# Designing a nanobody against UPF0301 protein Ctha_0187

The target is UPF0301 protein Ctha_0187, from Chlorobiales.

Target sequence: MLDDYASPKRGILLIAGAQLIDPNFKRSVVLLCEHNEEGTFGLILNKPLDINISEAIEDIEDWDIALHAGGPVQPNTVHVLHRLGDEIEDAIEVVDGVYWGGNYETIRSMINTRHASPDDFRFFLGYSGWGPGQLQQEIDQDSWYQAKATANVVFNPVYDRMWARALRAKGGDYAIIANTPEDPRMN

Starting nanobody, numbered sequentially along the chain like the target: QVQLQESGGGLVQAGGSLRLSCAASGTNSSKDVMGWYRQAPGKEREFVATILSEGITSYADSVKGRFTISRDNAKNTVYLQMNSLKPEDTAVYYCAVFILSLEQREYWGQGTQVTVSS

This is the structural model for those sequences.
Amino acid sequence: MLDDYASPKRGILLIAGAQLIDPNFKRSVVLLCEHNEEGTFGLILNKPLDINISEAIEDIEDWDIALHAGGPVQPNTVHVLHRLGDEIEDAIEVVDGVYWGGNYETIRSMINTRHASPDDFRFFLGYSGWGPGQLQQEIDQDSWYQAKATANVVFNPVYDRMWARALRAKGGDYAIIANTPEDPRMN
Amino acid sequence: QVQLQESGGGLVQAGGSLRLSCAASGTNSSKDVMGWYRQAPGKEREFVATILSEGITSYADSVKGRFTISRDNAKNTVYLQMNSLKPEDTAVYYCAVFILSLEQREYWGQGTQVTVSS
């Protein structure tokens, strides 16, 4: 196992192992928004959908930023990450400078009155979920590597390089893993 | 008042096909997700497939390649084409409409039985 055995927690990035071929999670980077004895909730940071949020979400009219697939669970639900914890009440701080959810009327108002920048927000359809003990088993099997999340990583708009960059930032043997071809048949 | 009318369920041999339909009325949003969920006896309701009004689809792993979701926005109707049916697909299939918004709203049909015999 290339990673340490630290337990997963809120604010950890899960970085998909190169051998993980599940189409939902292949080459994914997942931010853990909650982890407790009932399970784990995460959002995939690097799977944009071919649709803008103003086209997809009723409350949003003028923002031209991509909606992402947060994961395969409840693909009918909308989830929000943002930088604005001082202005949006009831949001959960995931790591320093990264907030999850909050008062939706405040969010809607800030978006539609242009009091906030699109660069301060990310939107996700569905989420990634693990039952009790499930994530730890997957980590023990090298399906996921762990890193600390930062606001710079979470809000970085270069999604297609996020997986490899996260591995290279860990250094050592992780940088070698970052060079693995996405499709093994295309070596 | 939102109403969902499902049709197309029934009894079919393994390997066969069925097409489910669900017409929605009373919604006033063009920004929604329509979908199909199923519940087998003694099990929790599980996700089958969803489709956004823009045509983006999602499928459960157990049905990928066999089931196809589609929609007709002019008729506000969602379809589920189910091919290569297996006994494990036996369940009550529910149509659902979710209004994509920061305050989630959801509507469900009454369900239609699909039974796949060996």

All structures here are modeled, so every effect on binding is a prediction, not a measurement.

## Trial 1: S101V

The binder's S101, in CDR3, only grazes target I57, E58, D59 and V78. What happens with valine there?

The swap is predicted to be harmful, and the starting design remains the running best. The variant has no reliable placement on the target. Valine branches close to the backbone, so it may crowd this spot or distort the loop.

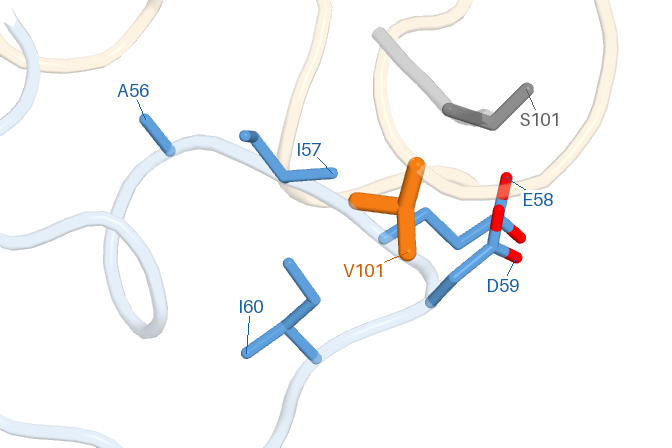
S101V, overlaid on the earlier pose near target A56 to I60, with the old side chain gray, the new one orange and target residues blue. Dashes in these pictures mark polar contacts in a single prediction; the description keeps to bonds found in a majority of the models.

## Trial 2: E54Q

In CDR2, the binder's E54 rests against target I51. Does removing its charge while keeping its size matter?

E54Q is predicted to improve binding and becomes the running best. Q54 still meets I51 and adds a hydrogen bond to the backbone of target E55. A neutral amide can donate such a bond, and probably suits this acidic neighborhood better than a carboxylate.

Elsewhere, binder S29 gains a hydrogen bond to target E58, and binder Q104 gains one to the backbone of target N76. Binder D61 no longer sits near the like charge of target D22.

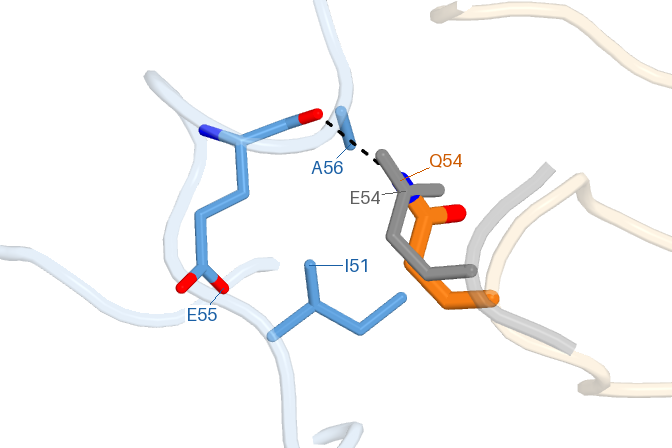
E54Q with target I51, E55 and A56.

## Trial 3: F98D + L100Q

In the binder's CDR3, F98 lies against target N76. L100 touches target V78 and L125 and makes a backbone-to-backbone hydrogen bond with target E58. How do polar replacements fare?

The pair scores far below the running best and is dropped. No dependable pose emerges. Burying polar groups costs them their contact with water, a plausible penalty here, but the two swaps cannot be judged separately.

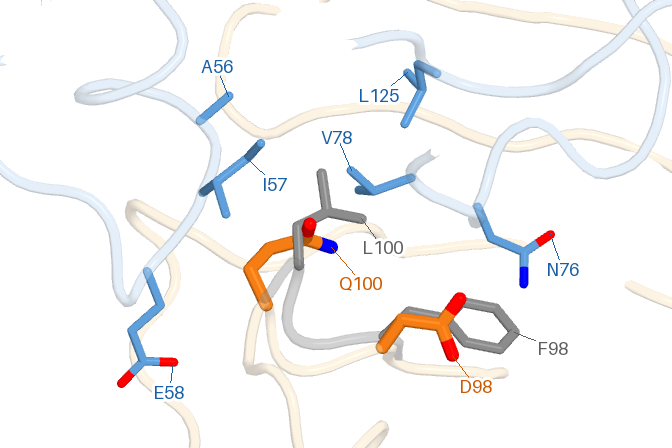
F98D + L100Q, overlaid on the earlier pose near target A56, I57, E58, N76, V78 and L125.

## Trial 4: L100I

Binder L100 sits against V78 and L125, both on target strands. Is its isomer isoleucine interchangeable with it?

The swap is predicted to impair binding, so leucine stays. The variant's position on the target is uncertain. Both side chains are equally large and hydrophobic, which suggests that shape matters: isoleucine's earlier branch may spoil the fit or disturb the backbone bond to target E58.

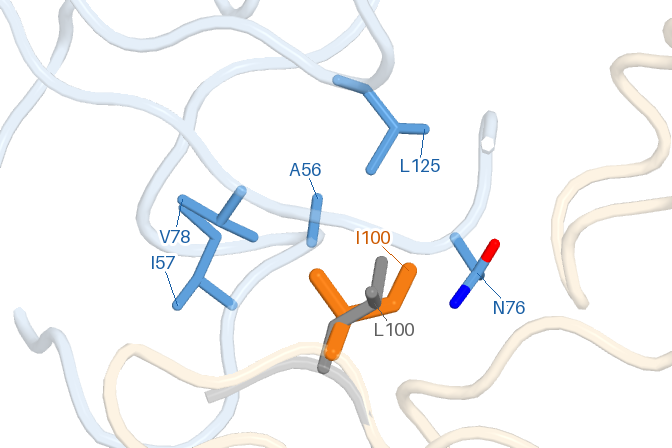
L100I with target A56, I57, N76, V78 and L125.

## Trial 5: I99F

The binder's I99, in CDR3, leans on target E58. What does an aromatic ring do here?

I99F is predicted to be harmless but brings no clear gain, and I99 is kept. F99 meets the same E58. Binder L100 picks up contact with target N76, while binder Q104 loses its bond to that residue's backbone. This position seems less particular about shape than position 100.

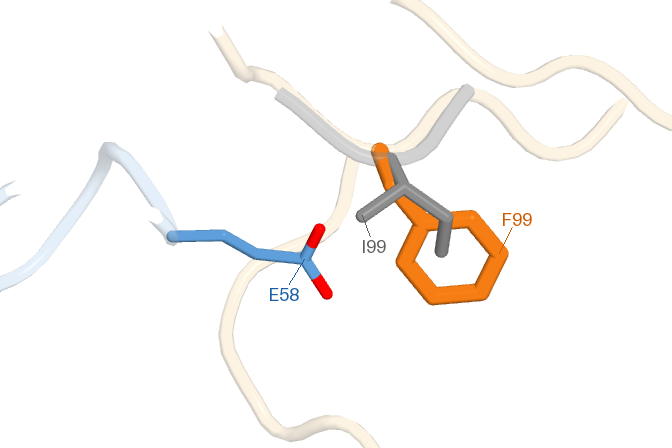
I99F with target E58.

## Trial 6: S58I

In CDR2, binder S58 touches P75 in a target loop. How does a larger, hydrophobic neighbor suit that proline?

The variant scores below the running best and is set aside. I58 still touches P75 but finds no new partner. Binder D61 moves back near target D22, and the changes at binder L100 and Q104 seen with I99F recur. Those last two came without penalty before, so the extra bulk or the charge repulsion is a likelier cause.

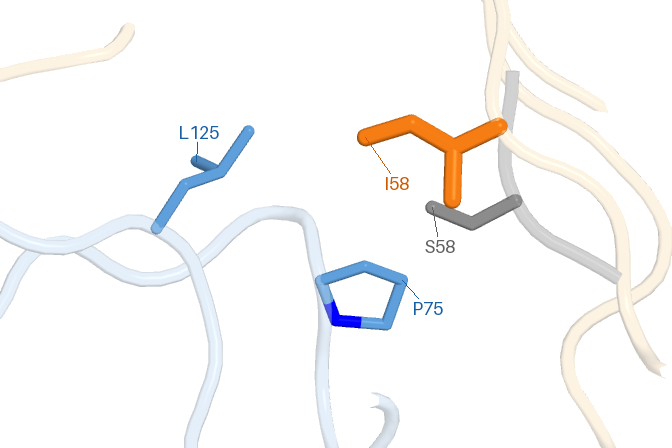
S58I with target P75 and L125.

## Trial 7: L102Q

The binder's L102, in CDR3, nestles against target Y104, I107 and R108 on a helix and F123 on a strand. Its backbone hydrogen-bonds to target D59. What follows if it becomes glutamine?

L102Q is predicted to be very harmful and is not kept. The model cannot place the variant with confidence. This largely hydrophobic patch probably offers an amide little in return for the water it gives up.

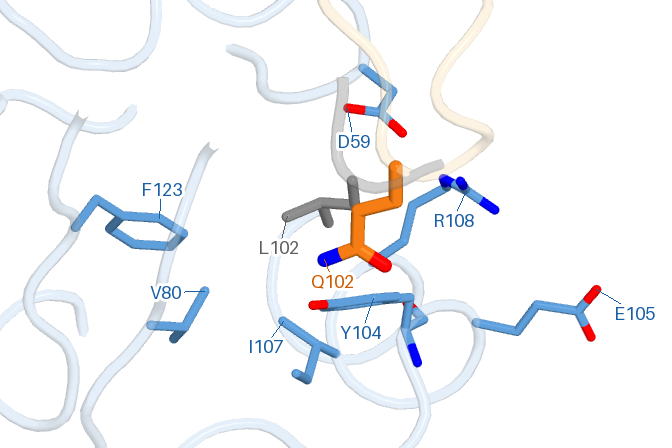
L102Q, overlaid on the earlier pose near target D59, V80, Y104, E105, I107, R108 and F123.

## Trial 8: T50I + S101I

Binder T50, in CDR2, contacts target P75, while binder S101 brushes target I57 to D59 and V78. What is the effect of isoleucine at both?

Together they are predicted to impair binding, and neither is carried forward. The pose is again unreliable. The result echoes S101V, consistent with a dislike of branched side chains at 101, although T50I may also contribute.

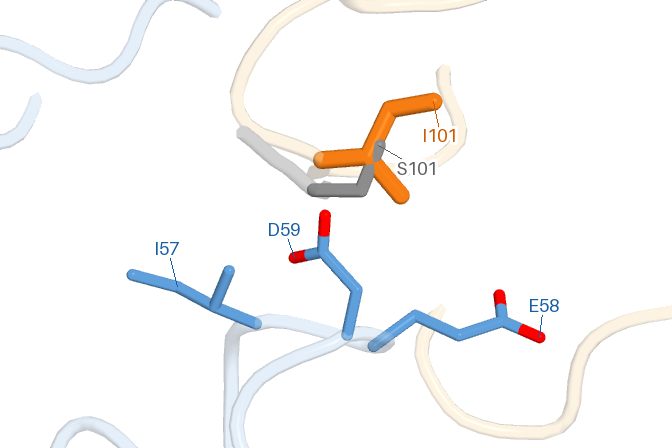
S101I with target I57, E58 and D59.

## Trial 9: L102F

Binder L102 occupies the patch formed by target Y104, I107, R108 and F123. How does phenylalanine compare?

It scores about level with the running best, so leucine remains. F102 touches target I60, Y104, I107 and F123, without the R108 contact or the backbone bond to D59. Binder K31 gains hydrogen bonds to the backbones of target I57 and I60, while binder S29 loses its bond to target E58. Taken with L102Q, this suggests that hydrophobic character matters more than exact shape at 102.

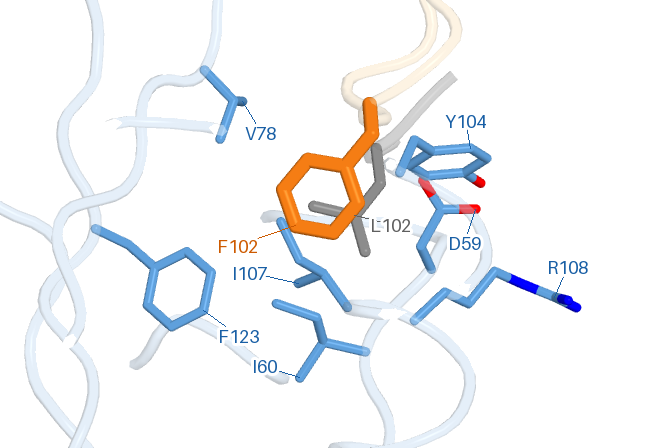
L102F with target D59, I60, V78, Y104, I107, R108 and F123.

## Trial 10: S29D + L100N

Binder S29, in CDR1, hydrogen-bonds to target E58. Binder L100 holds that residue's backbone and touches target V78 and L125. What do aspartate and asparagine make of these sites?

The combination is predicted to impair binding severely and is discarded. No trustworthy pose is found. D29 could repel target E58, and N100, though shaped much like leucine, offers a polar group to a hydrophobic surface. Either could be responsible.

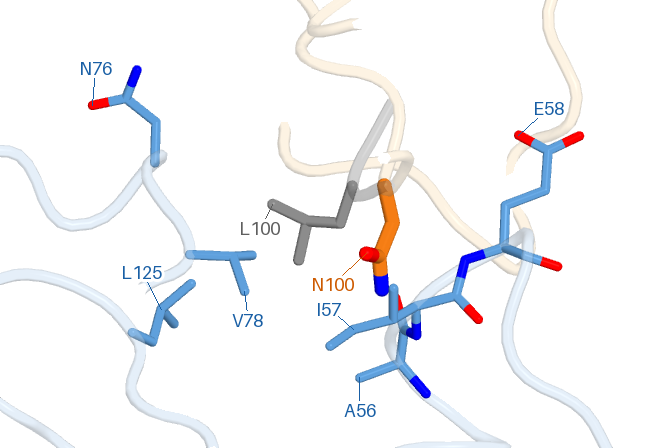
L100N, overlaid on the earlier pose near target A56, I57, E58, N76, V78 and L125.

## Trial 11: S29Y

Binder S29 reaches target E58 with its hydroxyl. What changes when tyrosine carries a hydroxyl much farther out?

S29Y scores below the running best, and serine stays. Y29 makes no lasting contact with the target, and binder Q104 loses its bond to target N76. Earlier trials lost the S29 bond or the Q104 bond without penalty, so the contacts do not fully explain this result.

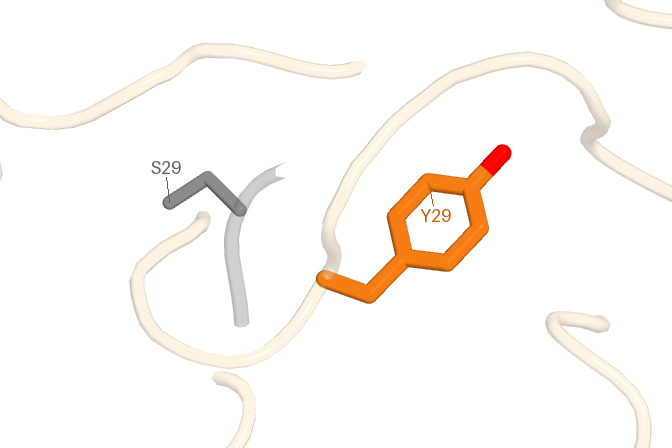
S29Y, with the old binder overlaid on the new pose and no target residue near enough to draw.

## Trial 12: L100G

Binder L100 meets target E58 through its backbone and target V78 and L125 through its side chain. What if glycine leaves only the backbone?

The swap is predicted to be highly harmful, and L100 is retained. The variant lacks a credible pose. Glycine removes the hydrophobic contact and may loosen the loop. Since isoleucine also scores lower, the site appears to need both leucine's bulk and its shape.

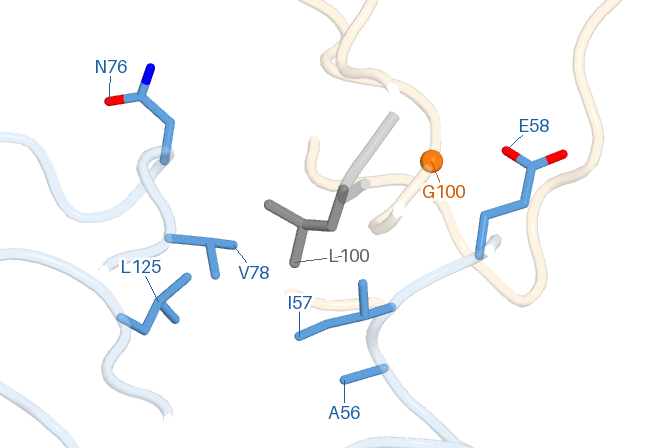
L100G, overlaid on the earlier pose near target A56, I57, E58, N76, V78 and L125.

## Trial 13: F98W + E103D

In CDR3, binder F98 rests on target N76, and binder E103 lies near the like-charged target E105. How do a larger ring and a shorter acid fare?

The pair is predicted to be helpful and becomes the running best. W98 keeps the N76 contact. D103 lies against target Y104 and hydrogen-bonds to it, and the close approach to E105 disappears. Binder S29 loses its bond to target E58. Trading repulsion for a hydrogen bond is a plausible benefit, but neither swap is tested alone.

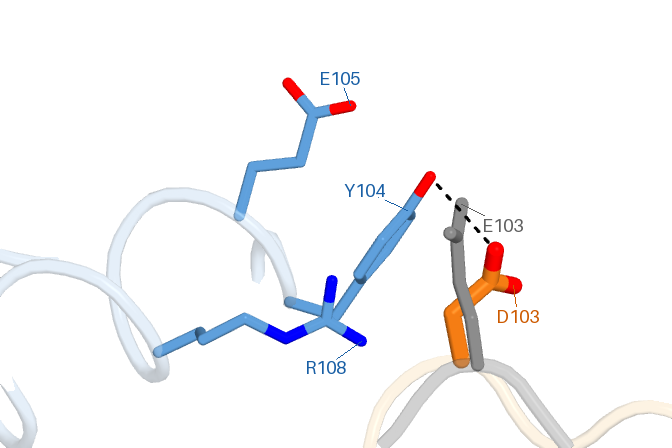
E103D with target Y104, E105 and R108.

## Trial 14: V33M

The binder's V33, in CDR1, touches target N76. What does the longer, more flexible methionine do?

V33M is predicted to improve binding greatly, giving a new running best. M33 reaches target P75 as well as N76, while binder K31 loses contact with target I57. The unbranched side chain probably molds to this loop and covers surface that valine cannot reach.

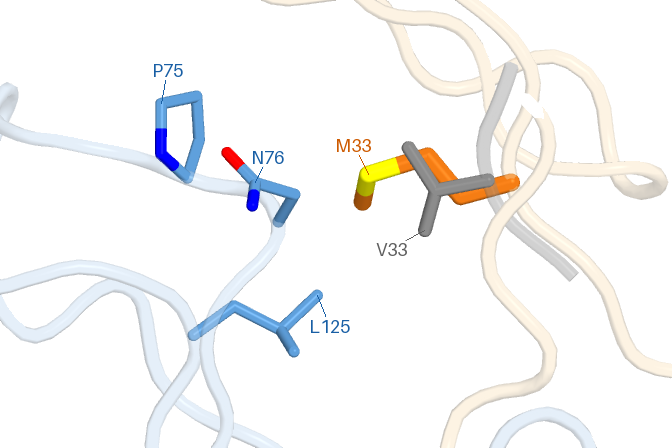
V33M with target P75, N76 and L125.

## Trial 15: S29E + Q54Y

Binder S29 now only skims target E58, and binder Q54 hydrogen-bonds to the backbone of target E55. What comes of glutamate and tyrosine in their places?

The variant scores far below the running best and is not adopted. E29 has no stable target contact. Y54 lies against target I51 but lacks the E55 bond, and binder Y37 no longer rests against target N76. The missing bond and an added negative charge near an acidic stretch are both possible causes.

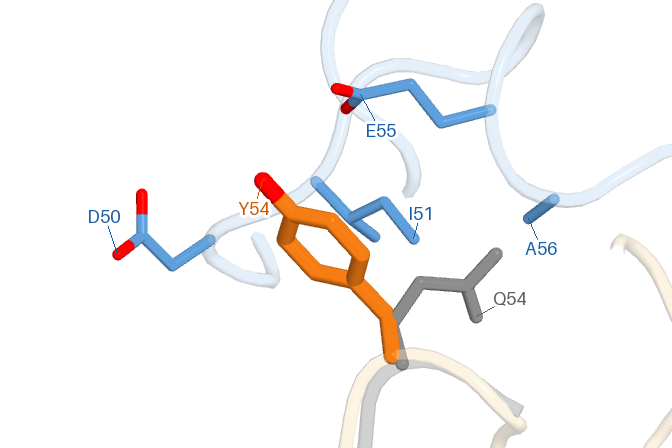
Q54Y with target D50, I51, E55 and A56.

## The resulting design

The best design overall carries V33M + E54Q + F98W + E103D. It scores far above the start, and its interface is predicted with confidence.

Final sequence: QVQLQESGGGLVQAGGSLRLSCAASGTNSSKDMMGWYRQAPGKEREFVATILSQGITSYADSVKGRFTISRDNAKNTVYLQMNSLKPEDTAVYYCAVWILSLDQREYWGQGTQVTVSS

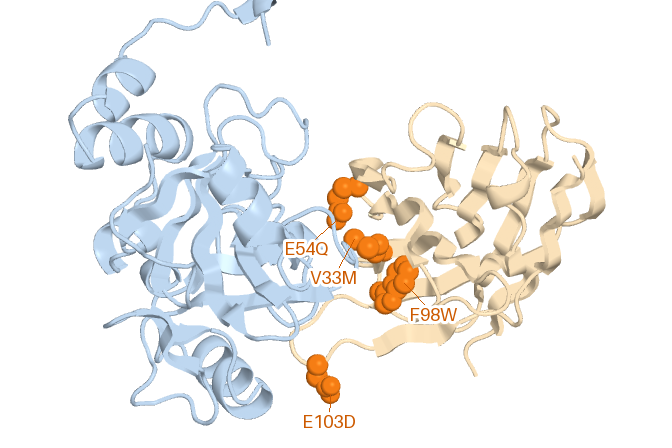
The final complex, with the target pale blue, the binder pale orange and the side chains that differ from the start as orange spheres.

## What this target wants

The predictions favor a hydrophobic anchor in CDR3. Binder position 100 prefers leucine, which fits against target V78 and L125 while its backbone bonds to target E58. Position 102 takes leucine or phenylalanine near target I107, and serine is preferred between them at 101.

The target's P75 and N76 loop is the other main foothold. There the predictions favor methionine at binder 33, an aromatic ring at 98 and serine at 58, with the binder's framework Y37 and F47 in support. Around these sites they favor well-placed hydrogen bonds: glutamine at binder 54 for the target's E55 backbone and, less certainly, aspartate at 103 for target Y104.

They argue against polar side chains at binder 100 or 102, glycine or isoleucine at 100, branched bulk at 58 or 101, and tyrosine at 29. Negative charge facing the target's acidic stretch from E55 to D59 also looks unfavorable, with the clearest evidence at binder position 54.